Client: The target is DUF724 domain-containing protein 4-like from Camelina sativa, possibly just one domain of it: MTLILYTIKAILIVDVPPPGSGEDIVLPFTKTLDYWKEYELSEFYNRIPQRPHFRPLFYSLGIFREWVALSLTMTFIELTKIVDDIGEDTPRSKLDGYKEASEMLEEHGFDVKAPLSRIKELLSVVKNGLKNIIEEQKGVEKDV

The starting nanobody is: EVQLVESGGGLVQAGGSLRLSCVASGIDIGFHFLAWYRQPPGNERDWVATIAGGLTKYADSVKGRFTVSRDNAKNTLYLQMNSLEPEDTATYYCWDFFRQIWGQGTLVTVSS

Predicted structure:
Amino acid sequence: MTLILYTIKAILIVDVPPPGSGEDIVLPFTKTLDYWKEYELSEFYNRIPQRPHFRPLFYSLGIFREWVALSLTMTFIELTKIVDDIGEDTPRSKLDGYKEASEMLEEHGFDVKAPLSRIKELLSVVKNGLKNIIEEQKGVEKDV
Amino acid sequence: EVQLVESGGGLVQAGGSLRLSCVASGIDIGFHFLAWYRQPPGNERDWVATIAGGLTKYADSVKGRFTVSRDNAKNTLYLQMNSLEPEDTATYYCWDFFRQIWGQGTLVTVSS
Repeated sequence: MTLILYTIKAILIVDVPPPGSGEDIVLPFTKTLDYWKEYELSEFYNRIPQRPHFRPLFYSLGIFREWVALSLTMTFIELTKIVDDIGEDTPRSKLDGYKEASEMLEEHGFDVKAPLSRIKELLSVVKNGLKNIIEEQKGVEKDV
Repeated sequence: EVQLVESGGGLVQAGGSLRLSCVASGIDIGFHFLAWYRQPPGNERDWVATIAGGLTKYADSVKGRFTVSRDNAKNTLYLQMNSLEPEDTATYYCWDFFRQIWGQGTLVTVSS
């Protein structure tokens, strides 16, 4: 990374939380972009109260923090829409991507318990379905 | 395995144009925060441009000359570089914020 000293400084800031304010969220950036209005008013964003902390962004260059936070917020909205419509016919490769996205969001303090649980459930069914097909093939071979 | 592979670098005259590509595997770039960096000879890596969702941002030194874009169907990040200057000479890297990985880089040389 180009500016290791900036990275070290950001890490030190994150490692010393304010005393007596453990429930307050201190964001690593100031919201300056108009996109926050649109995203935070979305019905998909507001289904479950969201208070993302974005703490991992303290380790990044300050100029990116707000843009990454917007990207994660948009990802949350899109993932929420996607999970509404996924089912057992969803390809495993897509489910793996949805799981990764959910885990990134969880790391930044989004509440993704419901969508992540649904994705993990579907990944288990797809895996078990393949297992059953293999066992059915074994059964056919035994009958012959 | 997650990989980023840059291409499209080369020698170009000042005022010319060049388009860089970064092909990703093992991630879906549509869900990722992607950036271009460059490292001039003997210097540190400098941020160039960022794309996340439909949002783009540029370093002041390239604003109006460079355009970052992506094609989600090809899982490919692009950097269109116009009105190139000798100061744009560098190895250009693509980078994924969430996986913390770099490509191997592609060299761009702008001759005066």

Where does it sit?

Consultant: On a mostly helical surface. Numbering each chain sequentially, binder Phe33 and Phe98 cover a hydrophobic patch around target Val68, binder Leu55 lies against target Trp67, and binder His32 and Arg99 engage target Glu100. All structures and binding outcomes here are computer predictions, not measurements.

Client: What does the first step, G54K/F97G, do?

Consultant: The predicted effect is positive, and both mutations carry forward. Position 54 in CDR2 makes no lasting contact either way. In CDR3, losing Phe97's ring gives up most packing against target Leu57, Ser60 and Val68, while binder Phe31, Thr50 and Phe98 gain contacts. The binder may settle differently, but neither mutation can be credited alone.

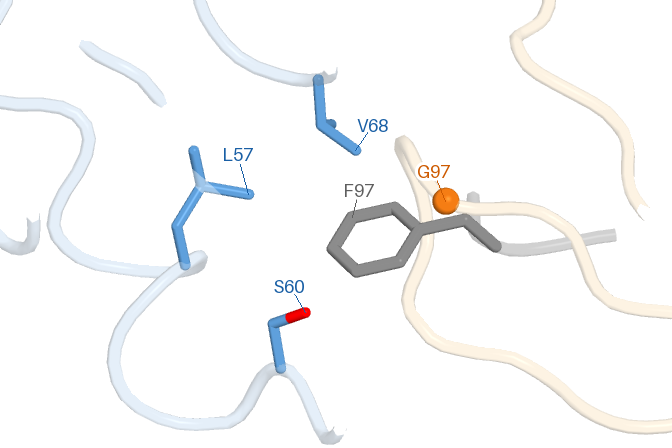
F97G near target Leu57, Ser60 and Val68, with the old side chain gray, the new orange and target residues blue. Throughout, dashed lines are the polar contacts of just the one model drawn; the text counts only contacts that most of the models share.

Client: Next, G26R/I27Y in CDR1?

Consultant: A large predicted loss. Binder Gly26 grazes target Glu100 and Ile27 packs against it, but the variant has no reliable placement. The bulkier side chains may crowd this edge.

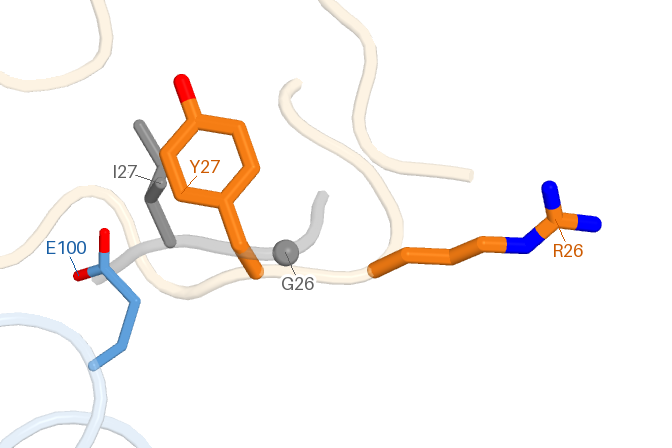
G26R/I27Y near target Glu100, overlaid on the earlier pose.

Client: And R99H in CDR3?

Consultant: It is expected to hurt badly. Binder Arg99 forms salt bridges with target Glu100 and Glu107 and rests on Met104. Histidine, shorter and mostly neutral, probably cannot replace those bridges, and no convincing pose emerges.

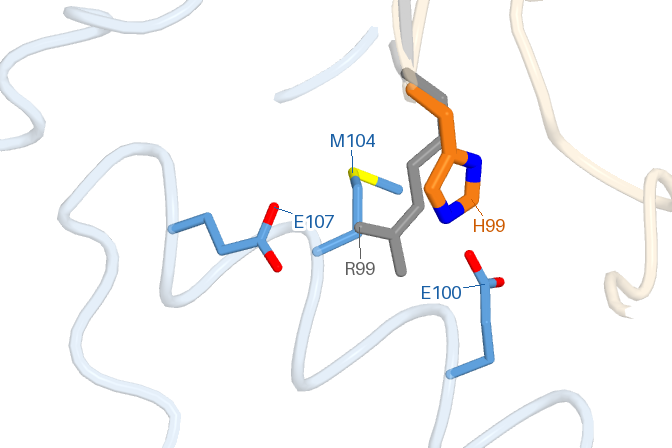
R99H with target Glu100, Met104 and Glu107, overlaid on the earlier pose.

Client: What about F98L/R99K?

Consultant: The predicted effect is strongly negative. Binder Leu98 keeps target Val68, Leu72 and Met104 but loses Ser71, while Lys99 bridges to Glu100 but not Glu107. Hydrophobicity and charge survive, so side-chain shape may matter at either position.

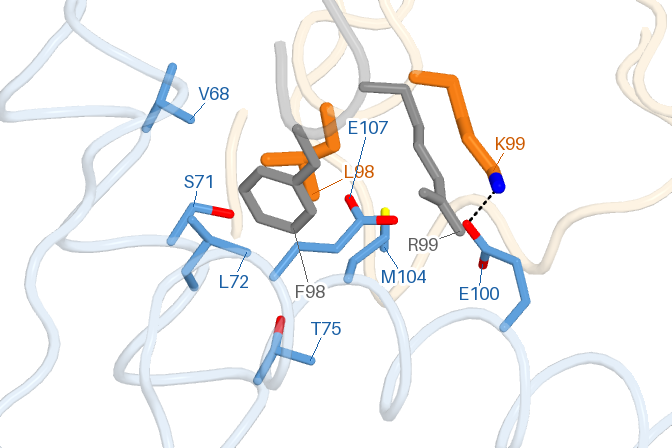
F98L/R99K amid target Val68, Ser71, Leu72, Glu100, Met104 and Glu107.

Client: How does K57N/R99K/Q100D fare?

Consultant: Another large predicted loss, with a shifted pose. Binder Asn57 still meets target Trp67, but Asp100 loses Gln100's contact with target Ser60. Lys99 holds target Glu100 without Glu107 or Met104, and binder His32 loses its hydrogen bond to that glutamate.

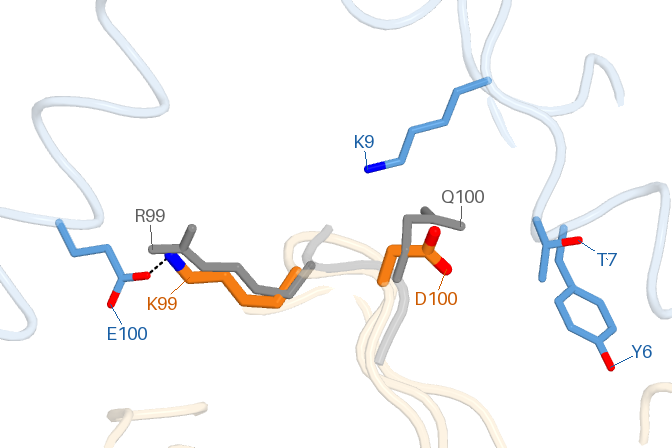
R99K/Q100D with target Tyr6, Thr7, Lys9 and Glu100, the old binder overlaid on the new pose.

Client: And R99L alone?

Consultant: It is expected to hurt severely, leaving no dependable pose. Leucine could suit target Met104, but offers nothing to the two glutamates, which suggests hydrophobic packing is insufficient here.

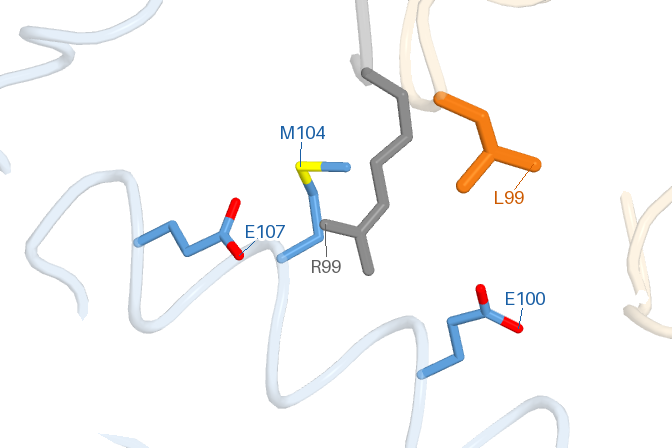
R99L beside target Glu100, Met104 and Glu107.

Client: What happens with F33L/F98A?

Consultant: The predicted effect is sharply negative. Binder Phe33 in CDR1 covers target Trp67, Val68 and Ser71, and Phe98 extends that cover to Leu72 and Met104. Shrinking both plausibly hollows out the interface, and the pose becomes uncertain.

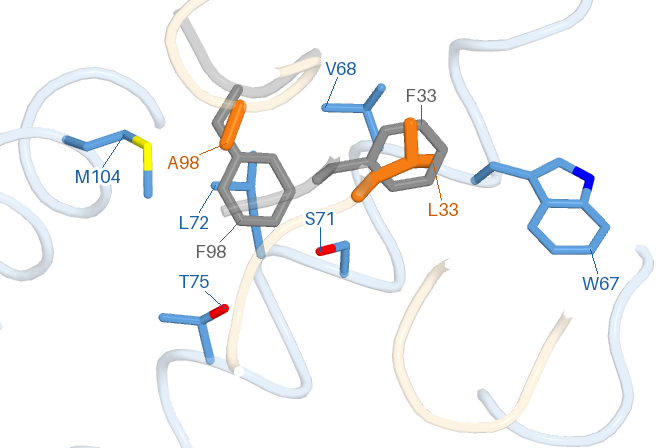
F33L/F98A facing target Trp67, Val68, Ser71, Leu72 and Met104.

Client: And T56I/K57N/Q100D?

Consultant: Essentially no predicted change, so the best design so far stands. Binder position 56 stays clear of the target, Asn57 only brushes target Trp67, and Asp100 skims Tyr59 and Ser60. Tolerating K57N/Q100D here points to R99K as the likely trouble in step five.

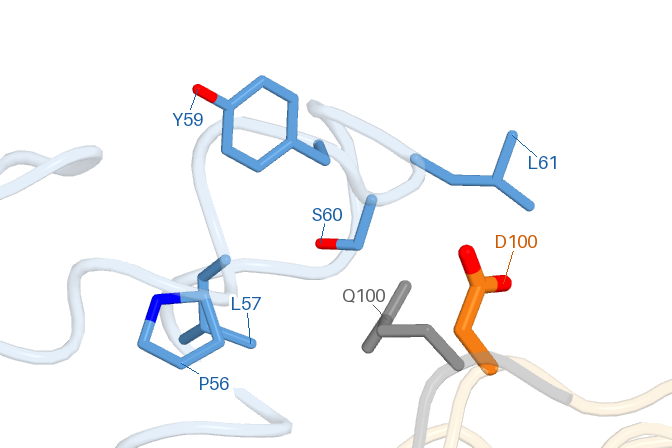
Q100D near target Tyr59, Ser60 and Leu61.

Client: What about K57R/G97N/R99L?

Consultant: A steep predicted loss, with no trustworthy pose. Binder Lys57's packing on target Trp67 and Gly97's faint contacts are at stake, but R99L is damaging by itself, so we learn little about the other two.

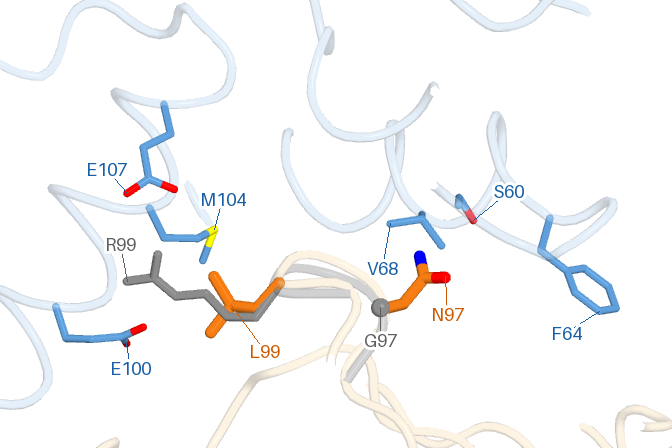
G97N/R99L near target Ser60, Val68, Glu100, Met104 and Glu107, overlaid on the earlier pose.

Client: How about F33Y/F98Y/Q100P?

Consultant: That is expected to hurt greatly, and the binder finds no clear position. The tyrosines bring hydroxyls to the hydrophobic patch around target Val68, while proline constrains the CDR3 backbone where Gln100 meets target Ser60. Any of these could be responsible.

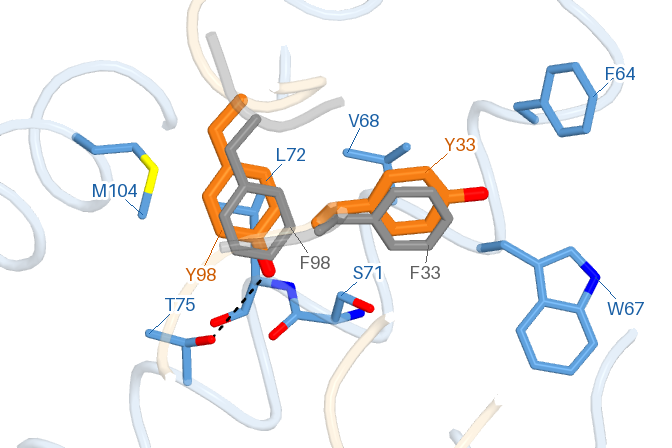
F33Y/F98Y around target Trp67, Val68, Ser71, Leu72 and Met104.

Client: And G53Q in CDR2?

Consultant: A predicted gain, making this the best design so far. Binder Gly53 has no stable contact, whereas glutamine reaches target Met74 and Glu78. Binder Phe31 also gains a backbone hydrogen bond to target Thr75, though Thr50 leaves Trp67. A long, polar side chain seems to suit this mixed surface.

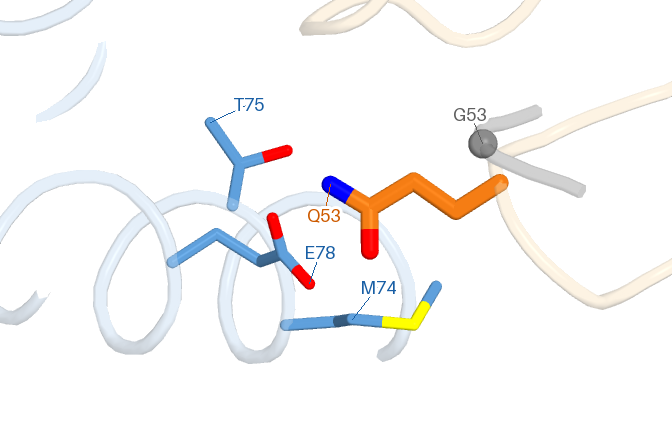
G53Q beside target Met74, Thr75 and Glu78.

Client: What does R99Y do?

Consultant: Its predicted effect is heavily negative. Binder Tyr99 hydrogen-bonds to target Glu100, but both salt bridges go and the pose moves. Binder His32 loses target Glu100 and Met104, and Phe98 loses Val68, suggesting that arginine helps keep its neighbors seated.

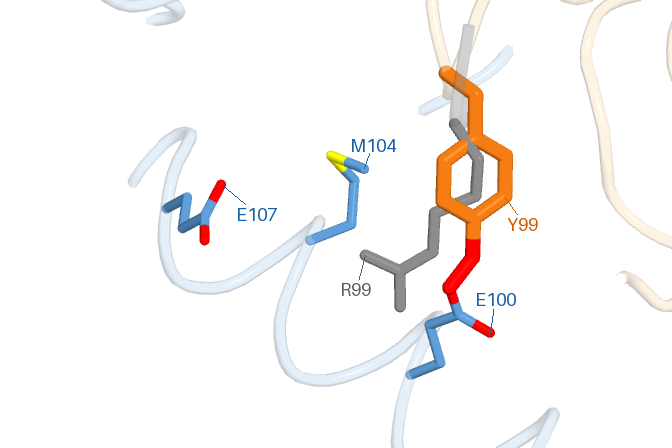
R99Y alongside target Glu100, Met104 and Glu107.

Client: And T56I/K57N/G97Y?

Consultant: This is expected to help greatly, and all three carry forward. Where binder Gly97 only grazes target Val68, tyrosine packs against Leu57, Ser60 and Val68. Binder Ile56 remains out of contact and Asn57 keeps target Trp67. Tyr97 is the likeliest contributor, since the other two appear in the neutral eighth step, but it is not tested alone. The starting Phe97 touches the same residues, so contacts do not explain why removing one ring and adding another both accompany gains.

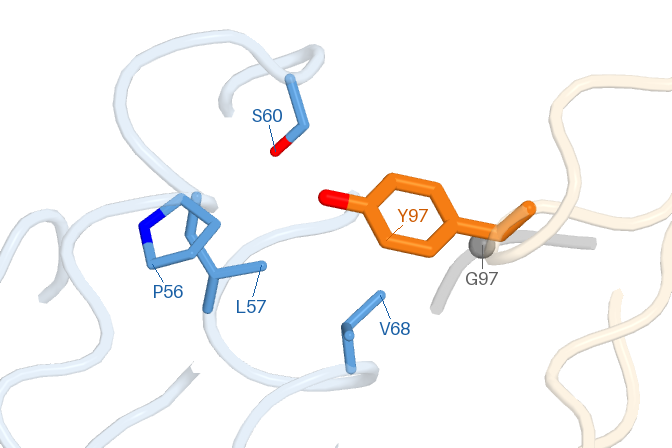
G97Y near target Pro56, Leu57, Ser60 and Val68.

Client: What about F33R/A52V/F98L?

Consultant: A large predicted loss, without a credible pose. Arginine puts a charge where binder Phe33 meets target Phe64, Trp67 and Val68. Leucine removes Phe98's ring, and valine adds bulk where Ala52 skims target Ser71. Burying that charge looks costly, though the effects cannot be separated.

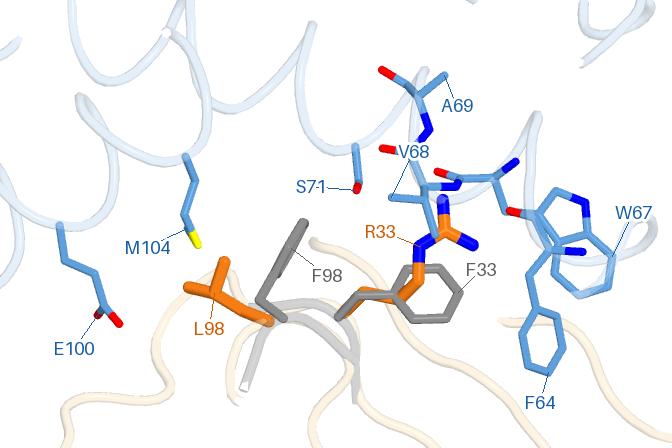
F33R/F98L near target Phe64, Trp67, Val68 and Met104, overlaid on the earlier pose.

Client: And Y97R/R99Q?

Consultant: The predicted effect is strongly negative, with no well-defined pose. The mutations remove binder Tyr97's ring from target Leu57 and Val68, and the charge that pairs Arg99 with target Glu100. An arginine two positions away apparently cannot compensate.

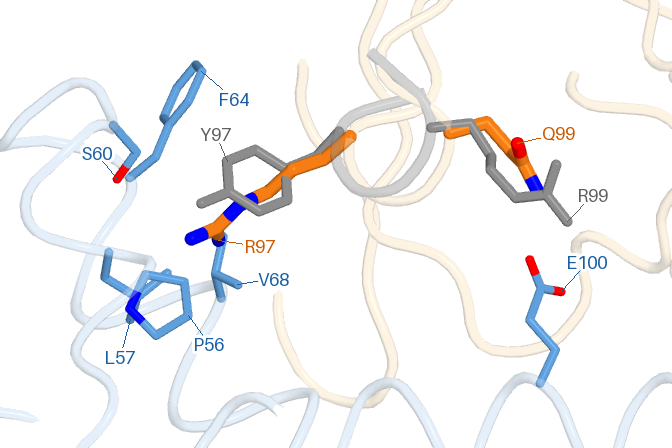
Y97R/R99Q near target Leu57, Ser60, Val68 and Glu100, overlaid on the earlier pose.

Client: Which design is best overall?

Consultant: The one from step thirteen, carrying G53Q/G54K/T56I/K57N/F97Y relative to the start. It has a confidently modelled interface and much better predicted binding: EVQLVESGGGLVQAGGSLRLSCVASGIDIGFHFLAWYRQPPGNERDWVATIAQKLINYADSVKGRFTVSRDNAKNTLYLQMNSLEPEDTATYYCWDYFRQIWGQGTLVTVSS

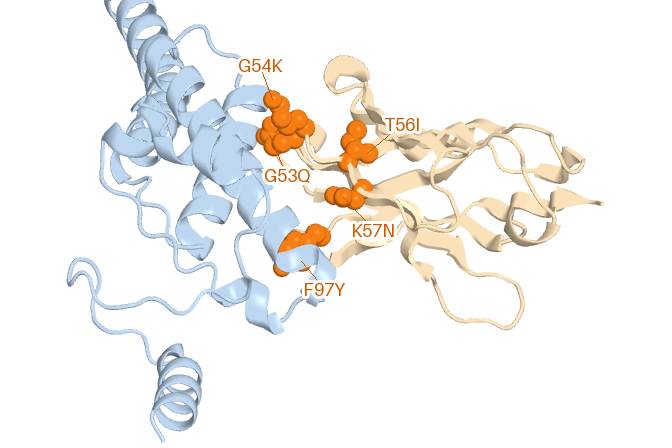
The whole final complex, with the target pale blue, the binder pale orange and side chains differing from the start as orange spheres.

Client: So what does this target want from a binder?

Consultant: The predictions favor aromatic cover over target Phe64, Trp67, Val68, Leu72 and Met104, supplied by binder Phe33 and Phe98, with framework Tyr37 and Trp47 alongside. Binder Leu55 and Phe31 add hydrophobic packing on either side, and Tyr97 suits the surface by target Leu57 and Ser60.

Polar contacts border that core. The predictions favor arginine at binder position 99, paired with target Glu100 and supported by His32; every variant replacing it fares far worse, even with lysine. They also favor glutamine at 53, which in the final design hydrogen-bonds to target Thr75 and Glu78. Binder positions 56 and 57 look more permissive.

Avoid replacing Arg99, and be wary of enlarging binder positions 26 and 27 or making Phe33 and Phe98 smaller or more polar, though those cautions rest on combined mutations.